# Tuning a nanobody against a YdaS family protein

The target is a YdaS family helix-turn-helix protein from Burkholderiales.

Target sequence: MTNALHRAIAACDGAGALASAIGVSVQRLSNWRTRGIPTDVCPLIERATRERGKPVLCEELRPDVLWSVLRQAGPMSVPTAADQVERRAA

Starting nanobody (both chains numbered sequentially, without an antibody scheme): QVQLVESGGGLVQPGGSLRLSCAASRSTLHLFMNGWYRQAPGKERESVASHLYEGGGDYADSVKGRFTISRDNAKNTVYLQMNSLKPEDTAVYYCTTLELYGGERSWGQGTQVTVSS

Structure prediction before any mutation:
């Protein structure tokens, strides 16, 4: 966990840049080192690091969470055409 | 944006229980990350619970074993069952949704939970 968060910070060239990319304060991000990374920010970290060419996956950030469920259906799944229409309407 | 309305807060004695509800304006909750945060006076808003679909829930250490997140898709509603409440649970509780592909997070207006003798 701590190693994966440090790698994500490095991938974004600093804690400030990562915090800005995922919409949290630097203080909240710093607190994760002791309190754990909330599940709902992990996909945002993965996306931010992937956009920087150095992806850090949700499974690395929170290995205790069953990410396969979220990736197969729901918010992390690859959107279908119907899903894309529904998401745009939302 | 998804509009979110929390209800179910109130004053309760230590050891008591409350069930918070979060009604969503849209039937697409299954496409969003769903969760609860709380904010005590003078503190930053903190994650309390995240819904993991068939994977159950993920919880802050301070509430594990006492709080349970659930979702009723037919009612477009997310719940937080809070048992064995303690004075340190006193906060405004916010439900939240996150649409990952657009990056948009929505918050409810909050519901006050006060745990006091």
């Amino acid at each position: 966990m701590t190693n994966a968060l440090h790698r994500a910070i490095a991938a974004c060239d600093g804690a400030g840049a990562l915090a800005s990319a995922i919409g949290v304060s630097v203080q909240r991000l710093s607190n994760w080192r002791t309190r754990g990374i909330p599940t709902d920010v992990c996909p945002l970290i993965e996306r931010a690091t992937r956009e920087r060419g150095k992806p850090v996956l949700c499974e690395e950030l929170r290995p205790d969470v069953l990410w396969s469920v979220l990736r197969q259906a729901g918010p992390m799944s690859v959107p279908t055409a119907a899903d894309q229409v529904e998401r745009r309407a939302a | 944006q998804v509009q979110l309305v929390e209800s179910g807060g109130g004053l309760v004695q230590p050891g008591g229980s409350l069930r918070l509800s979060c009604a969503a304006s849209r039937s697409t909750l299954h496409l969003f990350m769903n969760g609860w945060y709380r904010q005590a006076p003078g503190k930053e808003r903190e994650s309390v619970a995240s819904h993991l679909y068939e994977g159950g829930g993920d919880y802050a250490d301070s509430v594990k074993g006492r709080f349970t997140i659930s979702r009723d898709n037919a009612k477009n509603t997310v719940y937080l069952q809070m048992n064995s409440l303690k004075p340190e649970d006193t906060a405004v509780y916010y439900c939240t949704t996150l649409e990952l592909y657009g990056g948009e997070r929505s918050w409810g207006q909050g519901t006050q939970v006060t745990v006091s003798s």

All structures and binding effects here are computed predictions, not laboratory measurements.

## CDR2 and neighboring CDR1

Problem: What's the predicted effect of Y53P on binding?

Solution: Negative. In the binder's CDR2, Y53 rests against target L70 and P75. Proline keeps L70 and reaches target V65 and V69, but lets go of P75. The pose shifts, and although binder M33 finds target W67 and L70, binder E99 loses its salt bridge to target R87. A small, rigid ring may be a poor substitute for tyrosine's broad face. The starting design remains the running best.

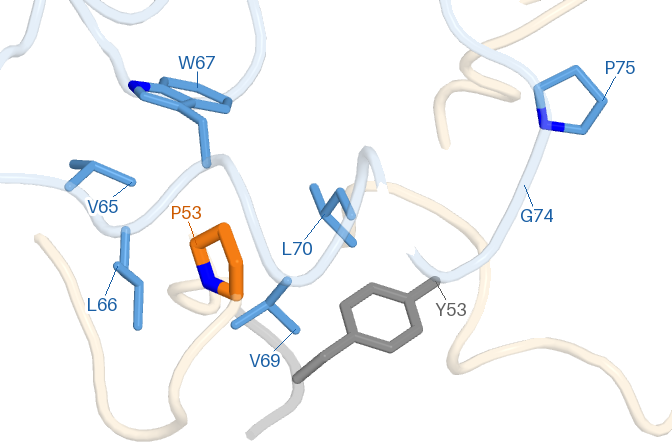
Y53P near target V65, V69, L70 and P75, with the old side chain gray, the new one orange and target residues blue. These views use one predicted model apiece and draw its polar contacts as dashes; some don't hold up in repeat predictions, and the text doesn't count them.

Problem: Is the E54F variant predicted to bind more tightly than the running best?

Solution: No; predicted binding is far weaker. Binder E54 only grazes target V69, and with phenylalanine there, no reliable pose emerges. Such a faint contact doesn't explain so large a loss.

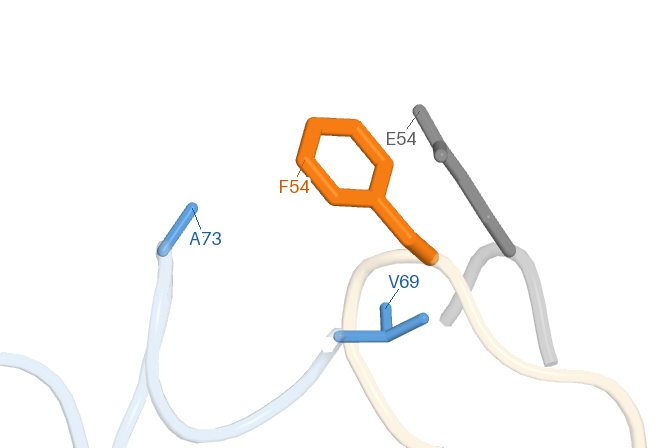
E54F laid onto the earlier pose, near target V69 and A73.

Problem: Evaluate F32V: is the predicted binder better, worse or equivalent?

Solution: Worse. In CDR1, F32 brushes target P75, while valine makes no lasting contact. Binder M33 also loses P75, the salt bridge from binder E99 to target R87 disappears, and a backbone hydrogen bond to target R47 passes from binder L100 to G102. The aromatic ring may help position the surrounding loops.

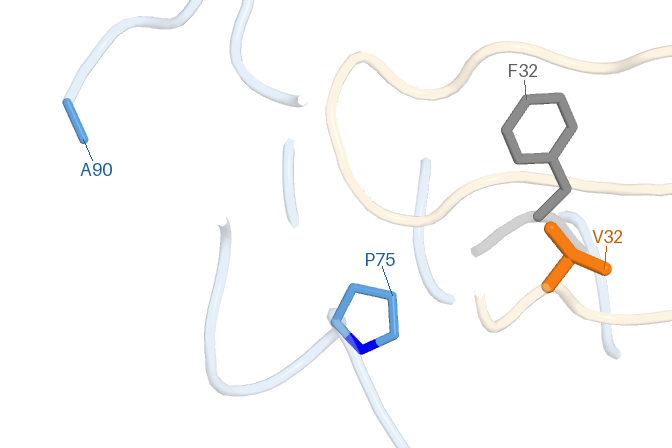
F32V with target P75 and A90.

Problem: Claim: D58Q improves predicted binding over the running best. Agree or disagree?

Solution: Disagree; it is predicted to bind far worse. In CDR2, D58 hydrogen-bonds to target T39 and forms a salt bridge with target R62. Glutamine would remove the repulsion from nearby target D64, but it is longer and cannot make a salt bridge, and the variant has no dependable pose. A short acid seems to suit this spot.

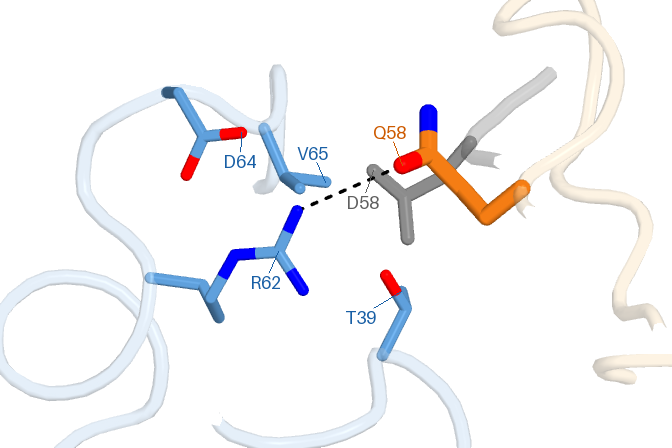
D58Q beside target T39, R62, D64 and V65.

## Across the three loops

Problem: True or false: compared with the running best, L52V, L100I and Y101D together change predicted binding very little.

Solution: False; predicted binding deteriorates sharply. Binder L52 sits against target T39 and V65. In CDR3, L100 nestles among target P43, L44, P75 and M76, while Y101 hydrogen-bonds to the backbone of target M76 and S77. The changes reshape both hydrophobic side chains and replace a ring with an acid. No credible pose results, and the blame can't be divided.

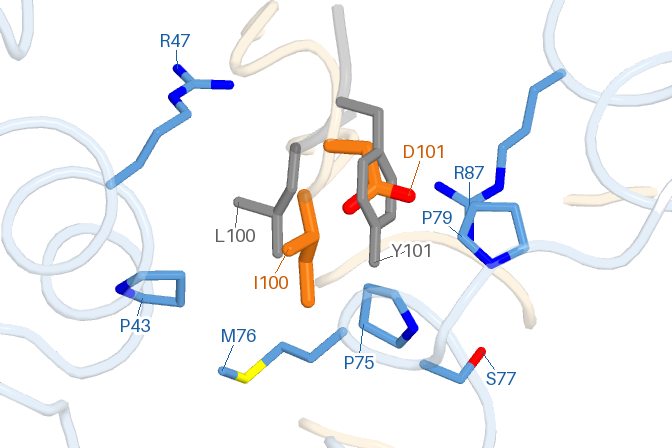
L100I and Y101D laid onto the earlier pose, near target P43, R47, P75, M76 and S77.

Problem: What's the predicted effect of L31G, Y101R and R105Y on binding?

Solution: Strongly negative. Binder L31 touches the target only lightly, Y101 lies against target S77, P79 and R87, and R105 pairs with target D40. Tyrosine cannot keep that salt bridge, and glycine may loosen CDR1. Either could matter, but the variant has no reliable pose to inspect.

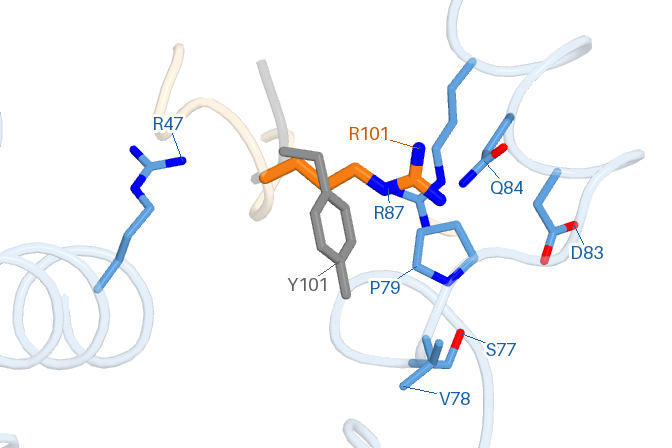
Y101R laid onto the earlier pose, near target S77, P79 and R87.

Problem: With F32R, S50N and E99G, should the nanobody bind more tightly than the running best?

Solution: No; predicted binding is much weaker. Binder F32 skims target P75, S50 sits against target T39, and E99 pairs with target R87. The set trades a ring for a charge, adds bulk beside T39 and deletes an acid. The complex becomes uncertain, with no single change isolated as the cause.

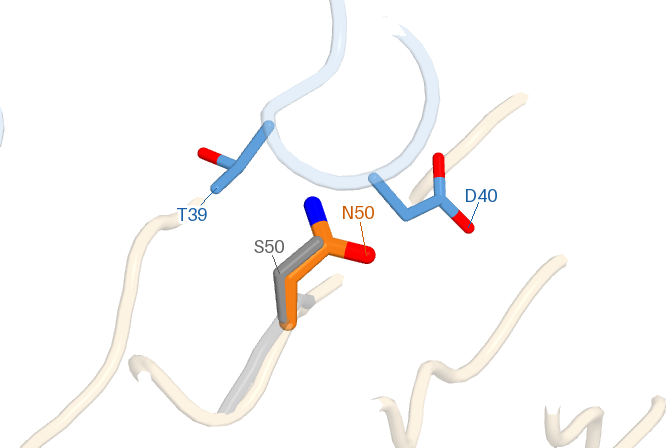
S50N laid onto the earlier pose, beside target T39 and D40.

Problem: Evaluate T28S, H30K and Y53L together: better, worse or equivalent in predicted binding?

Solution: Far worse, with no trustworthy pose. Binder T28 leans on target E86, H30 brushes target G74, P75 and E86, and Y53 covers target L70 and P75. Losing the tyrosine ring again coincides with a decline, though the CDR1 changes may contribute.

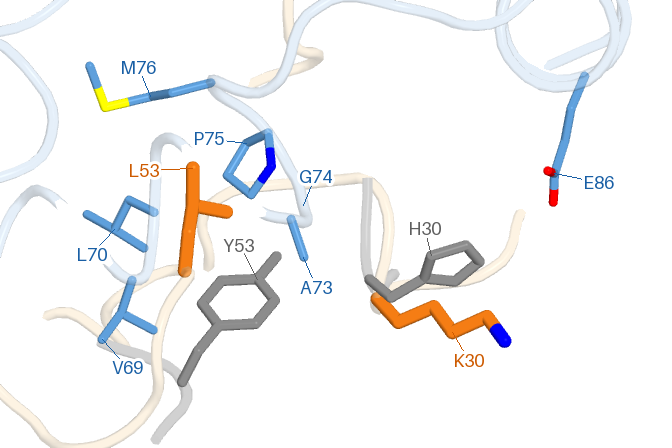
Y53L and H30K laid onto the earlier pose, near target L70, G74, P75 and E86.

Problem: Claim: L31G, G55L and Y101V make a better predicted binder than the running best. Agree or disagree?

Solution: Disagree; predicted binding is far worse. Binder L31 and G55 have only glancing contacts, the latter with target V69, and valine lacks the hydroxyl and reach of Y101. Removing a glycine from one loop and adding one to another could alter both backbones, but with no convincing pose, that is conjecture.

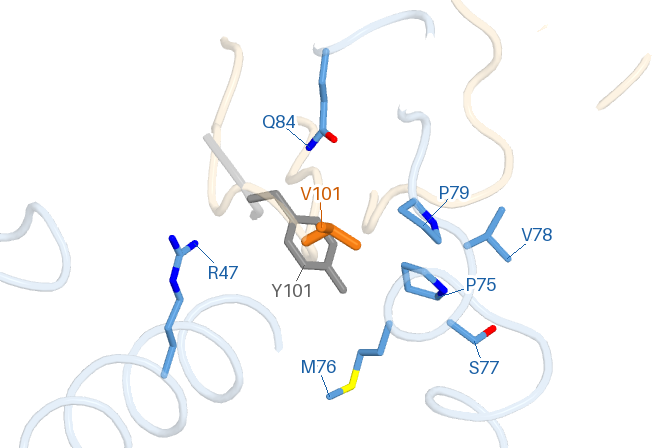
Y101V near target M76, S77 and P79.

Problem: True or false: R26N, F32L and D58A leave predicted binding close to that of the running best.

Solution: False; it deteriorates greatly, and no pose is dependable. Binder R26 rests on target A90 and F32 grazes target P75. Alanine at 58 can make neither the hydrogen bond to target T39 nor the salt bridge to R62. That fits the D58Q result, although this trial doesn't isolate it.

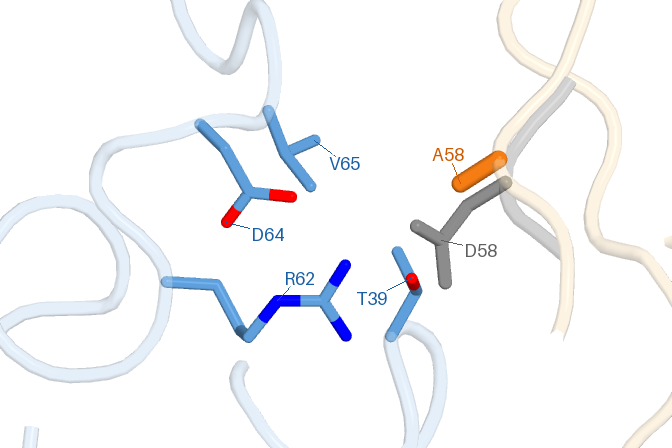
D58A beside target T39, R62 and D64.

## CDR2 and the CDR3 tip

Problem: What's the predicted effect of D58E on binding?

Solution: Strongly negative. Glutamate keeps the charge that binder D58 offers target R62, yet no reliable pose emerges. Charge alone seems insufficient: the extra carbon may misplace the acid relative to target T39 and R62, or bring it nearer the like charge of D64.

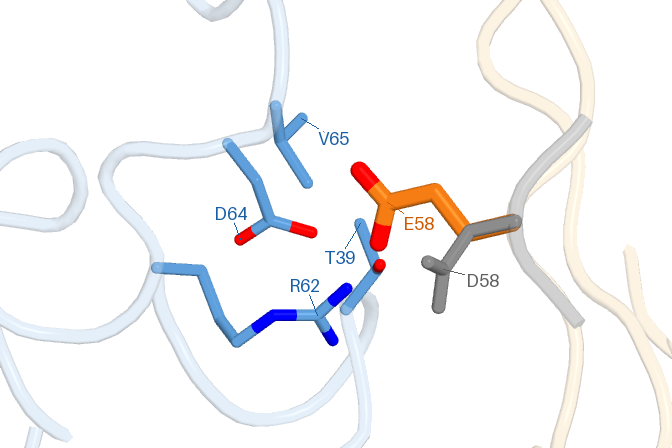
D58E laid onto the earlier pose, among target T39, R62, D64 and V65.

Problem: Is the variant with E54F, G56I and Y101R predicted to bind more tightly than the running best?

Solution: Yes, it is predicted to bind more tightly and becomes the running best, carrying all three changes forward. None of the new side chains holds a steady target contact, so the former hydrogen bonds from binder Y101 to target M76 and S77 are evidently dispensable.

Instead, the pose shifts. New hydrogen bonds join binder E44 to target S25, binder S50 to target T39, and binder Y53 to the backbone of target L66. Binder D58 loses its hydrogen bond to T39, and binder E99 its salt bridge to target R87. The benefit looks indirect and belongs to the combination, since E54F alone fares badly.

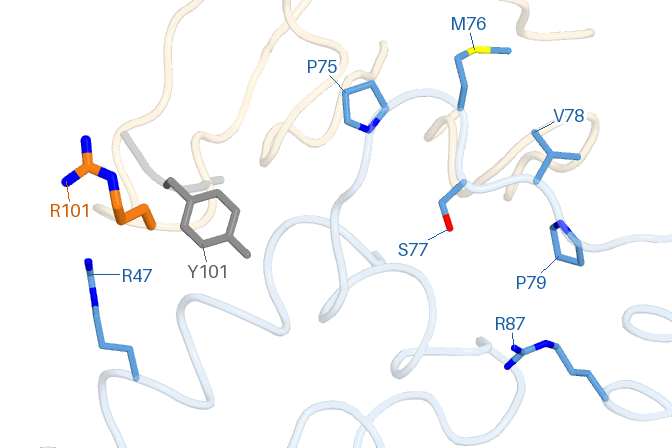
Y101R near target M76, S77, P79 and R87.

## CDR1 and the base of CDR3

Problem: Evaluate M33Y, D58E and L98H together: better, worse or equivalent in predicted binding?

Solution: Far worse. Binder M33 lies against target T39 and D40, L98 against target P43 and L44, and D58 still pairs with target R62. Tyrosine adds bulk, histidine brings polarity to a hydrophobic patch, and D58E has already done poorly alone. Any of these could account for the lack of a credible pose.

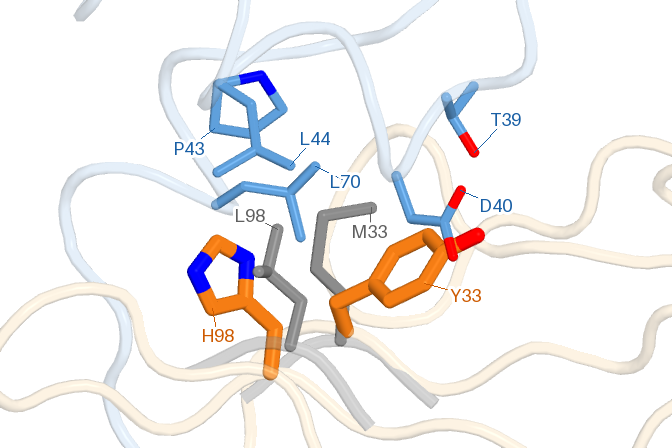
M33Y and L98H laid onto the earlier pose, near target T39, D40, P43 and L44.

Problem: Claim: H30S improves predicted binding over the running best. Agree or disagree?

Solution: Disagree; it is predicted to bind far worse. Binder H30 brushes target G74 and P75, and serine still brushes P75. Binder R101 even gains a backbone hydrogen bond to target R47. These small differences don't explain the drop.

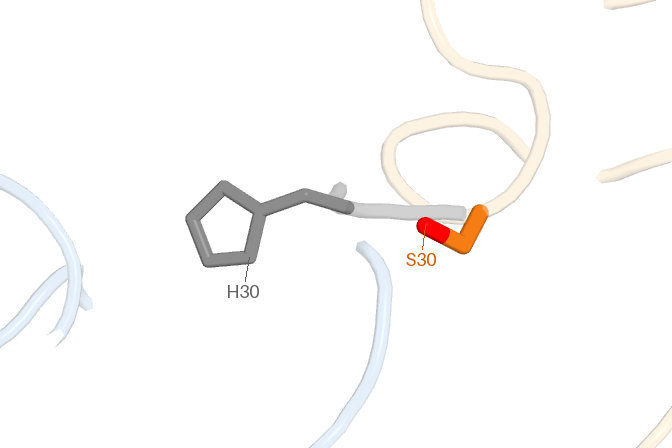
H30S with the old binder laid onto the new pose, and no target residue close enough to draw.

Problem: True or false: compared with the running best, L98E changes predicted binding very little.

Solution: False; predicted binding falls steeply, leaving no reliable pose. Binder L98 meets the nonpolar surface of target P43 and L44. A glutamate there would probably have to shed water without finding a compensating partner, and target D40 nearby carries the same charge.

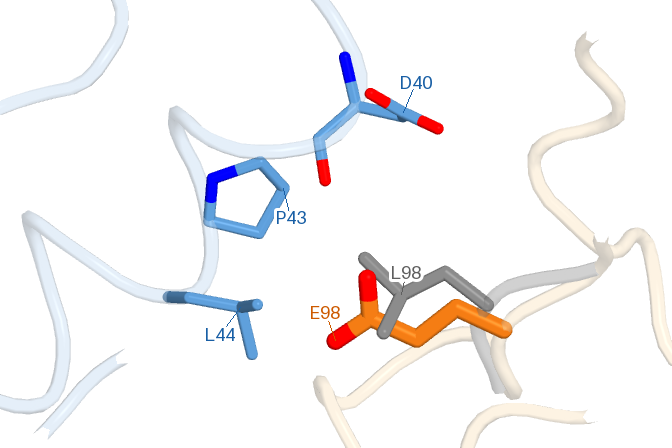
L98E laid onto the earlier pose, beside target D40, P43 and L44.

Problem: What's the predicted effect of L29Q on binding?

Solution: Strongly negative. Neither leucine nor glutamine at this CDR1 position keeps a target contact. Elsewhere, binder F54 settles on target V69 and binder L100 on target P75, so the contacts offer no explanation. Leucine may support the loop's own shape.

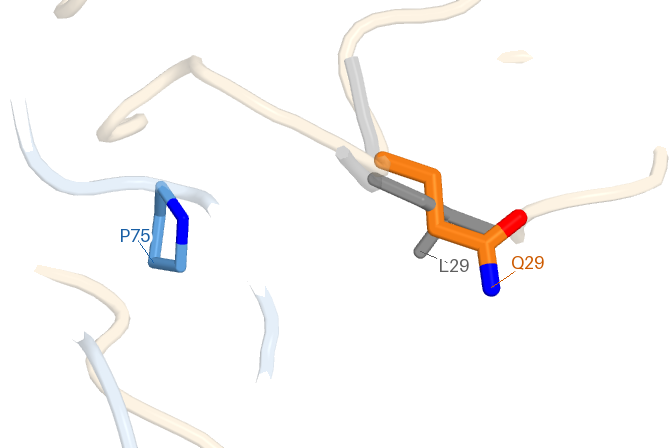
L29Q with target P75.

Problem: With Y53N, T96I and G103R, should the nanobody bind more tightly than the running best?

Solution: No; predicted binding is far weaker, with no trustworthy pose. Binder Y53 now lies along target L66, V69 and L70 and hydrogen-bonds to the L66 backbone, a reach asparagine lacks. Binder T96 grazes target D40, and G103 skims target L44 and R47, where an arginine could meet crowding and repulsion. The effects can't be separated.

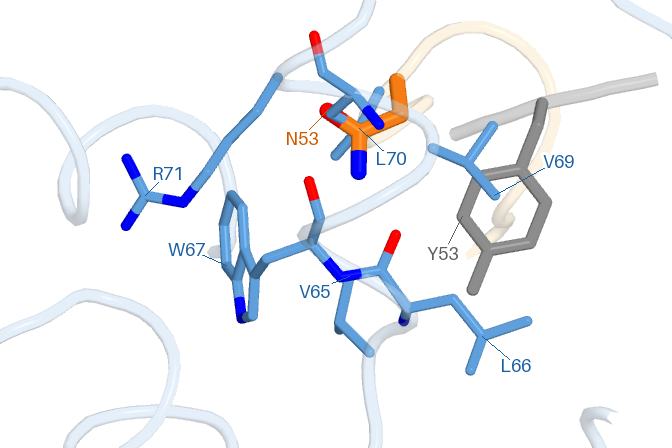
Y53N laid onto the earlier pose, near target L66, V69 and L70.

Problem: Evaluate L98Y, G103I and R105P together: better, worse or equivalent in predicted binding?

Solution: Far worse. Tyrosine enlarges binder position 98 against target P43 and L44, and isoleucine adds bulk at 103 near target L44 and R47. Proline removes the salt bridge and backbone hydrogen bond that binder R105 makes with target D40. All are plausible reasons why no dependable pose emerges.

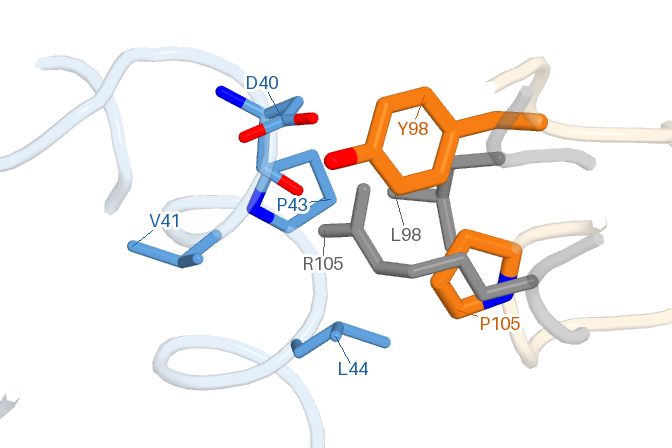
L98Y and R105P laid onto the earlier pose, near target D40, V41, P43 and L44.

Problem: Claim: L98V makes a better predicted binder than the running best. Agree or disagree?

Solution: Agree, it is predicted to bind better, and the change is kept. Valine retains the leucine's contacts with target P43 and L44 and adds D40. As the pose shifts, binder L31 reaches target G74, binder M33 reaches target W67, and binder E44 hydrogen-bonds to the backbone of target S25. Binder S50 loses its hydrogen bond to target T39, and L52 and D58 give up some packing. A shorter side chain that stays nonpolar may let the surfaces fit more snugly.

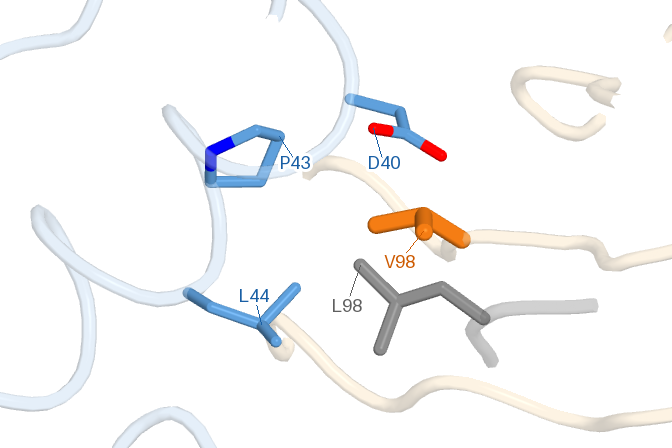
L98V beside target D40, P43 and L44.

## The whole interface

The best design overall carries E54F, G56I, L98V and Y101R. It has a confidently modelled interface and is predicted to bind far better than the starting nanobody.

Final sequence: QVQLVESGGGLVQPGGSLRLSCAASRSTLHLFMNGWYRQAPGKERESVASHLYFGIGDYADSVKGRFTISRDNAKNTVYLQMNSLKPEDTAVYYCTTVELRGGERSWGQGTQVTVSS

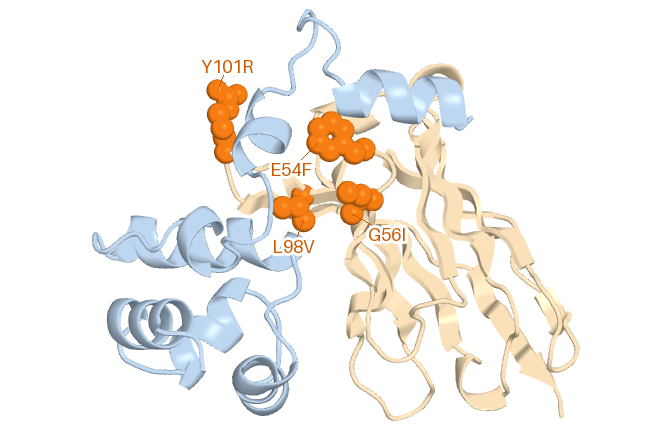
The final complex, with the target pale blue, the binder pale orange and the side chains that differ from the start as orange spheres.

The predictions favor hydrophobic cover around target P43, L44, W67 and L70, supplied by binder M33, V98 and L100. Position 98 does best with a compact nonpolar side chain; glutamate fares badly, as do combinations containing histidine or tyrosine. Position 53 favors tyrosine, which spans target L66, V69 and L70 while hydrogen-bonding to the backbone.

Polar contacts surround that patch. Position 58 favors aspartate for target T39 and R62, and even glutamate is a poor substitute. Binder Y37 and R105 hold target D40, framework E44 engages target S25 and R28, and the backbone of binder G103 bonds to target R47. These look worth preserving, though none of those four binder residues is changed on its own.

Finally, the predictions argue against casual changes to binder L29, H30 and F32, which matter despite little or no target contact. They favor keeping F54, I56 and R101 as a set, since the benefit is seen only when those changes come together.